Shaping a minibinder against an abasic site processing protein

A binder for this site faces a mixed chemical problem. Much of the surface is loop, and exposed lysines and arginines lie among aromatic and aliphatic side chains. The binder has to cover the nonpolar groups without cutting the charged ones off from water or from a suitable partner. The target is an abasic site processing protein from Hyphomicrobiales, and the binder is a helical protein of 71 residues.

Target sequence: MCGRYAQTSSRAALASLLGAIAPDDFQPRFNISPTQMVPVALIENGTRRIGMQRWGLVPANAADEKSVPLLFNARGETVAQKPTFRSALQKRRCLVPADAWYEWRTIGRFKQPFMVRRTDREPFMFAGVWEAWRRPDGSTLRSFAVVTIAAKGALADIHERMPAVMQREHWDAWLDTRVDGSSLVLRCLDGEPAESFETIAIGARVNQAGNDGPEVQEPASDQEPPAEPAQPRLI

Starting design: MLTKEEKEKFLDLLMDYSLILGQPSPYDFYKKMAEDLIKSYSPEEIREFIEEMKDNPDIFFELLRRFRKRR

Modelled complex:
Amino acid sequence: MCGRYAQTSSRAALASLLGAIAPDDFQPRFNISPTQMVPVALIENGTRRIGMQRWGLVPANAADEKSVPLLFNARGETVAQKPTFRSALQKRRCLVPADAWYEWRTIGRFKQPFMVRRTDREPFMFAGVWEAWRRPDGSTLRSFAVVTIAAKGALADIHERMPAVMQREHWDAWLDTRVDGSSLVLRCLDGEPAESFETIAIGARVNQAGNDGPEVQEPASDQEPPAEPAQPRLI
Amino acid sequence: MLTKEEKEKFLDLLMDYSLILGQPSPYDFYKKMAEDLIKSYSPEEIREFIEEMKDNPDIFFELLRRFRKRR
């Protein structure tokens, strides 16, 4: 599963890159976790828009957002067949801007965090599927899941899954819901090659989602060692 | 009977969810949780939890709820 990322590019940079309207401002986020509101790009009435959505898809038929599973990932291998995701794959695709994501490698009793980012330091887009849910109070919540694939190349040495990072030539087809969610759209999920990314060992500051400053991304050599090698955290 | 590798994978997945939620617990908490659940369920049920939990956080939340209820 893929459950942490950073989105640090500005609204203006993302709007320019995507050719999108971005009416709302947002701050850099260094440590995004599920349930948080984050910017995503979609096509609405023929216009690309960047708007805020909840990471963790709420099905349209949910009685209460807290009574539903936390659906923050959708496996690319099954997304077209799963009832929860099938309609969203056909009709409600989005791009999720990111500048890095985080994975943990198991080393004995420890989870070693790694930051994954493009070697060219440019922002990139996860493949997403989204849903609109009408709350009991009549307001609407938009929410999304990140599509995942099997980790590729050297990324598989850290974790078995990765987000589907869309190649730029596939952004238009992925966003355009007039494009059938058939084999063409599913091939977009093959994603960027592993060679596009670098992995950087980082320290344990990222483990707590409340640590949302640039210091979570400092290389492990620049961070304090874990206080207790046998217990990464005490509750 | 579960293998050592299967028991370790089960513990590993429980710890992964702790990290994703951004409020990790100590290793000994999840070690105890894994041990108690292995005693409470058949090996086949634990193998199913391992496979399903990879992409289904409901399994983790339900197992956590059951573990806390017993304490």

The structures that follow are computed, and every change in binding is a prediction rather than a measurement. Each candidate is made from the working design, the best one so far, and is compared with it.

At the start, binder helix 1 lies against target M1, F72, W104 and K111. Helix 2 reaches target R109, helix 3 meets target R75, and the following loop lies along target P69, L70 and F72.

The first mutation evaluated is L19A, and the resulting binder is predicted to be looser than the working design. The leucine, in helix 1, rests against target W104, K111 and N207. Alanine keeps the backbone hydrogen bond to target R4 and still touches W104, but reaches neither K111 nor N207. Binder G22 also loses its backbone hydrogen bond to target A209. A methyl group is probably too small to fill this space, and leucine stays.

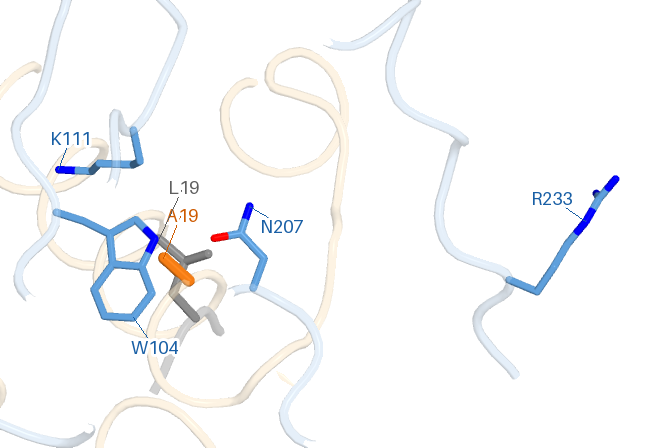
L19A beside target W104, K111 and N207, with the old side chain in gray, the new one in orange and target residues in blue. These views use one predicted model apiece and draw its polar contacts as dashes; some don't hold up in repeat predictions, and the text doesn't count them.

Here I50M is examined, and predicted binding is essentially unaffected. Neither side chain at this helix 3 position makes lasting contact with the target. Nearby, binder D55 trades its salt bridge with target R75 for one with K82, with no apparent net effect. The mutation is not kept.

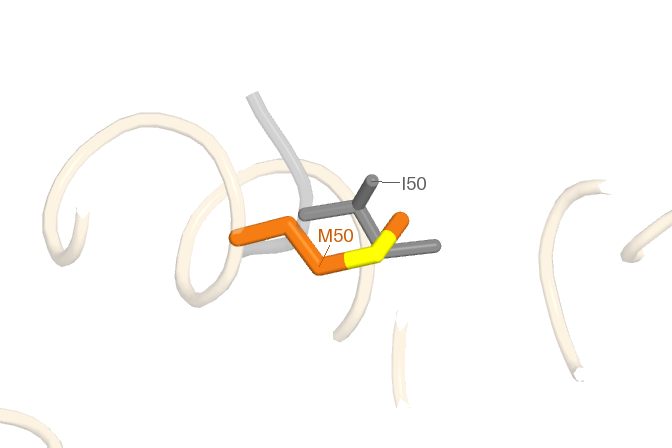
I50M, with no target residue close enough to be drawn.

With I20F and F61V together, predicted binding holds steady. In helix 1, phenylalanine keeps the isoleucine's contacts with target M1, G3 and F72 and adds W104, but gives up P34 and the backbone hydrogen bond to R4. In helix 4, valine no longer reaches target L70. Gains and losses may cancel, or each may be small. The working design is unchanged.

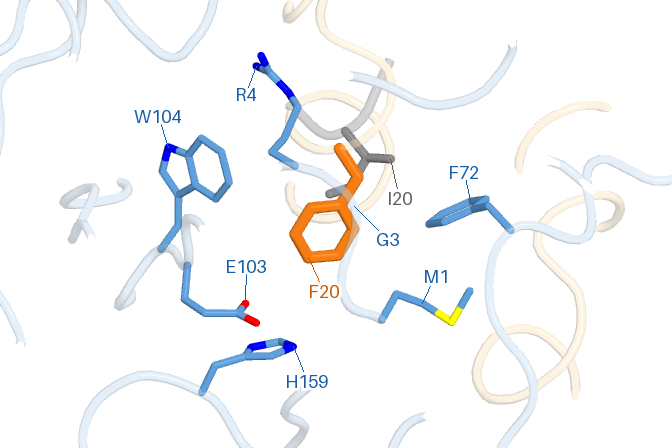
I20F among target M1, G3, R4, F72 and W104.

The next candidate carries M15D and is predicted to bind more loosely than the working design. Both side chains at this helix 1 position lie against target K111, so the contacts alone do not explain the loss. Aspartate forms no salt bridge with that lysine. It may cover the lysine's hydrocarbon stem less well than methionine does, while crowding another negative charge between binder D12 and D16. Methionine is retained.

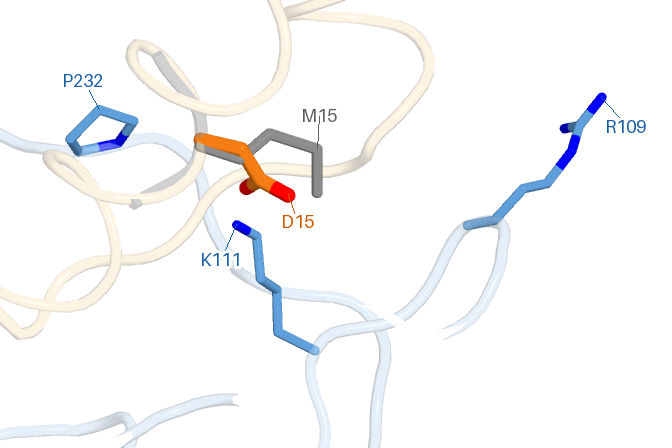
M15D near target R109 and K111.

Here Y17I, Y27I and K54Y are examined together, and predicted binding is diminished. Binder Y17 in helix 1 normally covers target M1 and F72, Y27 in helix 2 lies against target R109, and K54 in helix 3 only grazes M1. The candidate cannot be placed reliably on the target, so its new contacts are unknown. Losing the flat tyrosine rings is a plausible cause, but no single mutation can be blamed, and all are discarded.

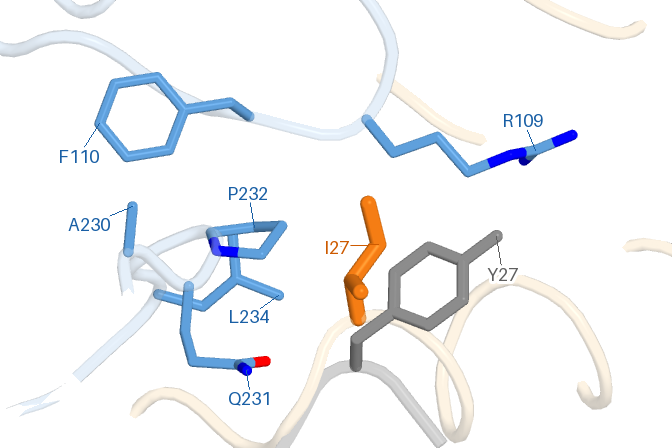
Y27I near target R109, F110 and P232.

With L13V and K54R, predicted binding stays level with the working design. Both original residues only brush target M1. Valine, in helix 1, withdraws from the target, while arginine forms a salt bridge with target E160, and binder F61 loses contact with target L70. A new ion pair need not bring a net gain, since both charges give up favorable interactions with water. Neither mutation is kept.

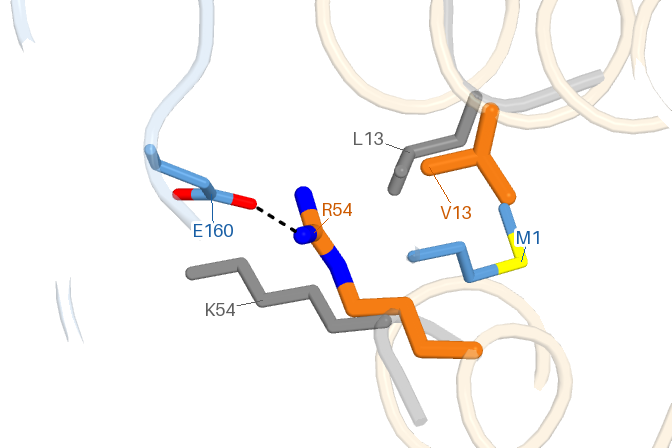
K54R and L13V with target M1 and E160.

The pair evaluated next is D12Y and D55Q, which gives a binder predicted to be looser. Binder D12, in helix 1, hydrogen bonds to target T106 and pairs with K111, while D55, in helix 3, pairs with target R75. Both negative charges are removed, and no dependable model of the complex emerges. Lost charge pairing or the bulk of tyrosine could be responsible, and the two mutations cannot be separated. Both aspartates stay.

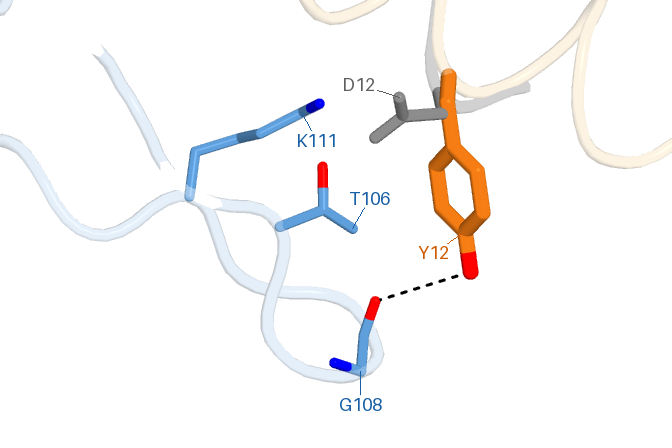
D12Y near target T106, G108 and K111.

Here D16L is examined, and it leaves predicted binding about the same. Leucine keeps this helix 1 position against target M1 but cannot form the salt bridge to K111. Elsewhere, binder Q23 and F29 gain contacts with the target's C-terminal tail, at P232 to L234, while D55 loses its salt bridge to target R75 and F61 leaves L70. The D16 charge appears dispensable, perhaps because D12 still pairs with K111 or because the tail contacts compensate. The working design keeps D16.

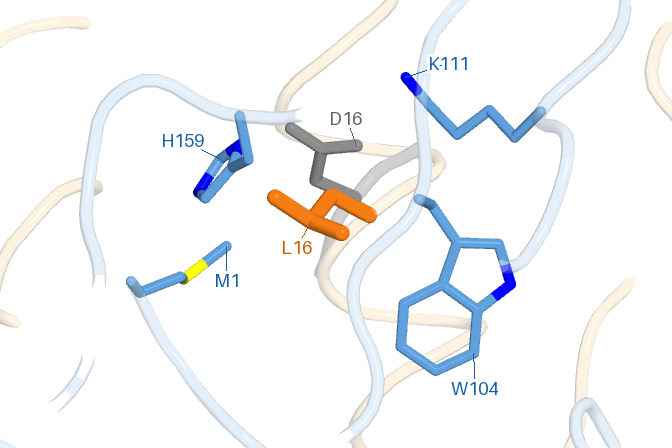
D16L among target M1, W104, K111 and H159.

With N56G, predicted binding improves over the working design. The asparagine, in the loop between helices 3 and 4, has no persistent target contact, and glycine only grazes target L70. Binder D55 switches from target R75 to K82, and F61 leaves L70, but both shifts have already occurred without benefit. The contacts therefore offer little explanation. Glycine may let the loop take a backbone shape that suits the target better. N56G enters the working design.

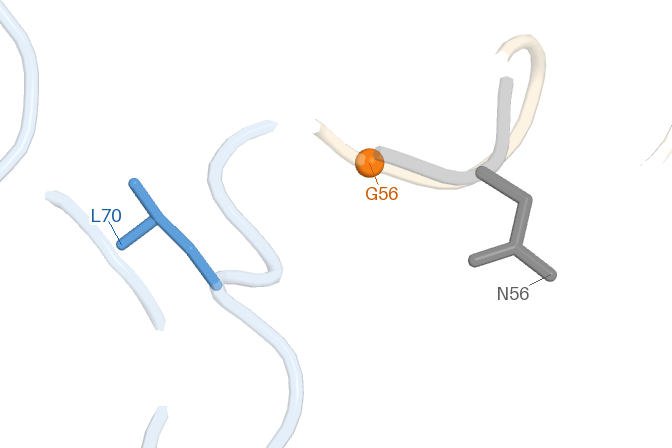
N56G beside target L70.

The following candidate combines S25A and D58E and is predicted to be a tighter binder. In the loop before helix 2, serine makes only glancing contact with target P232, whereas alanine settles against Q231 and P232. Binder L21 and Q23 also reach target L234, and P24 reaches E228. In the loop before helix 4, glutamate keeps the aspartate's contact with target P69 but loses a hydrogen bond to the L70 backbone. A small nonpolar group plausibly suits the proline-rich tail, although its share of the gain is not isolated. Both mutations are carried forward.

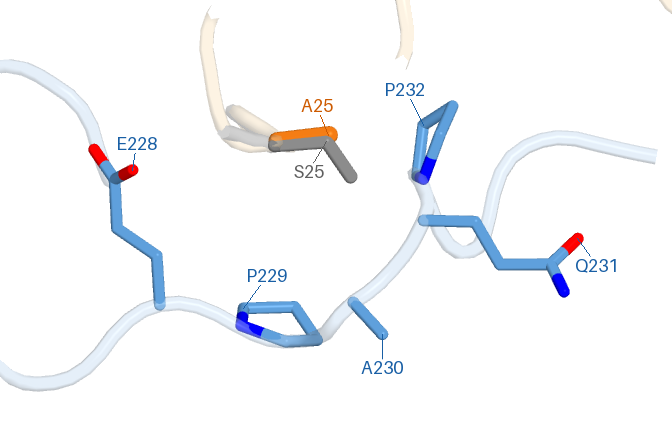
S25A along target E228 to P232.

Here L19M is examined, and binding is predicted to be diminished by it. Methionine keeps the leucine's contacts with target W104, K111 and N207 and the backbone hydrogen bond to R4. The losses lie elsewhere, as binder I20 leaves target P34, P24 leaves E228 and F60 leaves L234. Taken with the alanine result, this suggests that the site favors the particular size and branched shape of leucine, which is retained.

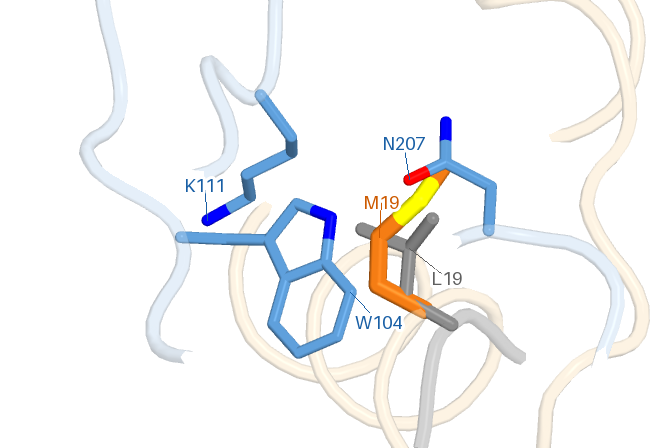
L19M beside target W104, K111 and N207.

With E51D, K54L and P57A, predicted binding improves. In the working design, neither E51 nor K54 of helix 3 holds on to the target. Now D51 forms salt bridges with target R75 and K82 and a backbone hydrogen bond to R75, L54 lies against R75, and binder D55 pairs with that arginine again. Binder Q23 shifts from target L234 to P232 and R233. In exchange, alanine only skims target P69 to L71 where proline rested on L70 and F72, and binder G22 loses its hydrogen bond to target A209. Surrounding R75 with carboxylates and a nonpolar neighbor, in place of a like-charged lysine, probably helps. The credit belongs to the group, and all three mutations join the working design.

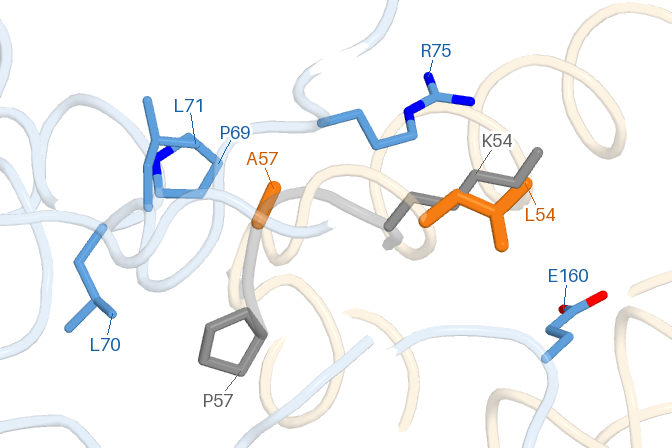
P57A and K54L near target P69, L70, L71 and R75, with the old binder laid onto the new pose.

The mutation evaluated next is S40E, and the resulting binder is predicted to be looser. Neither serine nor glutamate at this helix 2 position stays in contact with the target, so any effect is presumably indirect. Binder A57 and E58 gain contacts with target L70 and P69, while Q23 and F29 lose theirs with P232 and R233. The weaker hold on the tail may account for the result, though its link to the mutation is unclear. Serine stays.

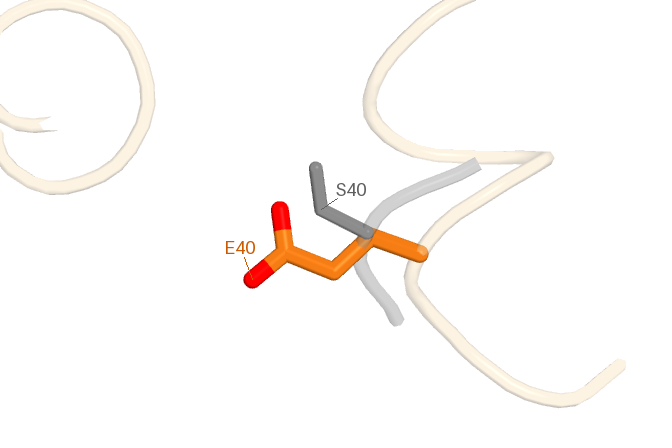
S40E, with no target residue near enough to be shown.

Here F61L and R68K, both in helix 4, are examined, and predicted binding is diminished. Binder F61 by now rests against target I235, which leucine does not reach. Lysine preserves the arginine's hydrogen bond to the target P232 backbone but lies against L234 instead of Q231. Binder Y30 leaves P232, and G56 and E58 lose backbone hydrogen bonds to target F72 and L70, although A57 gains one to L70. These conservative mutations seem to disturb both the tail and loop contacts, and neither is kept.

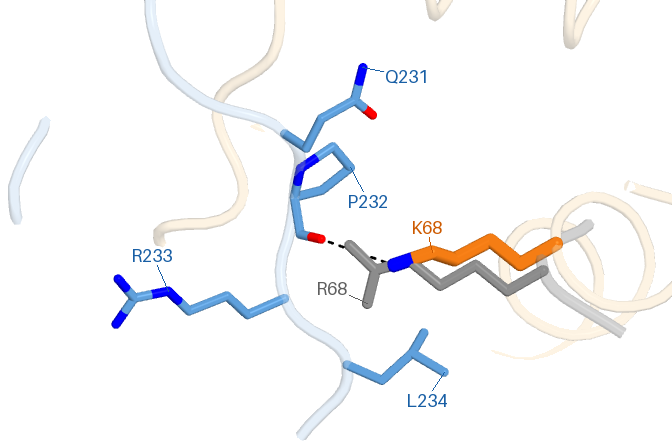
R68K beside target Q231, P232, R233 and L234.

With Y17H and E62K, predicted binding holds steady. Histidine covers target M1 and F72 as tyrosine does, which suggests that a smaller ring can serve. Position 62, in helix 4, stays clear of the target with either charge, and binder Y30 loses its contact with target P232. The working design remains as it is.

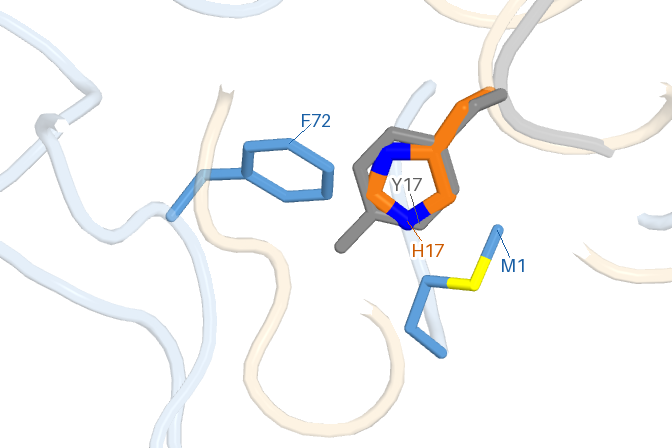
Y17H beside target M1 and F72.

The next candidate combines Y17H with I38K and Y41D, and it is predicted to be a far looser binder. No credible placement on the target is found. Because Y17H is tolerated alongside E62K, suspicion falls on the other two mutations. Neither I38, in helix 2, nor Y41, in the following loop, is in steady contact with the target, but replacing such large hydrophobic residues with charges may destabilize the binder's own fold. The candidate is set aside.

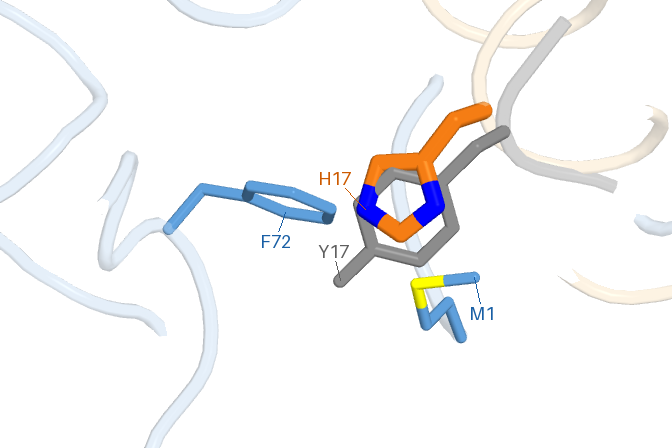
Y17H with target M1 and F72.

The best design overall carries S25A, E51D, K54L, N56G, P57A and D58E. It is predicted to bind far better than the starting design, and its interface is modelled with confidence.

Final design: MLTKEEKEKFLDLLMDYSLILGQPAPYDFYKKMAEDLIKSYSPEEIREFIDEMLDGAEIFFELLRRFRKRR

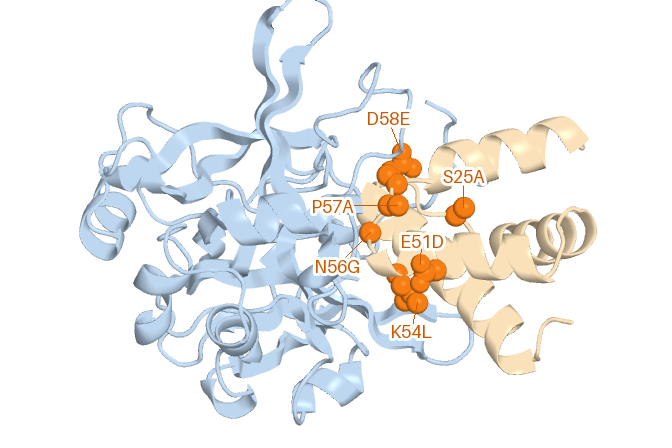
The whole final complex, with the target in pale blue, the binder in pale orange and side chains that differ from the start as orange spheres.

For this target, the predictions favor a helix 1 with leucine at 19 against target W104, K111 and N207, and methionine rather than aspartate at 15. A ring at 17 and a large hydrophobe at 20 cover target M1 and F72. Acidic binder residues meet the target's positive charges, with D12 at K111, D28 at R109, and D51 and D55 at R75 and K82, where L54 adds nonpolar contact. The charge at 16 appears optional, and K9 and D28 remain untested, K9 being the binder's partner for target E160.

The predictions also favor glycine at 56, in a loop whose backbone hydrogen bonds to target L70 and F72. The target's tail is held by binder Q23, a small nonpolar A25, the aromatic F29, Y30 and F61, and L64 and R68, although most of these contributions are not tested singly. The changes to avoid are alanine or methionine at 19, aspartate at 15, glutamate at 40 and, as combinations, the loss of both D12 and D55, the trimming of both F61 and R68, the loss of the rings at 17 and 27 alongside K54Y, and charges at 38 and 41.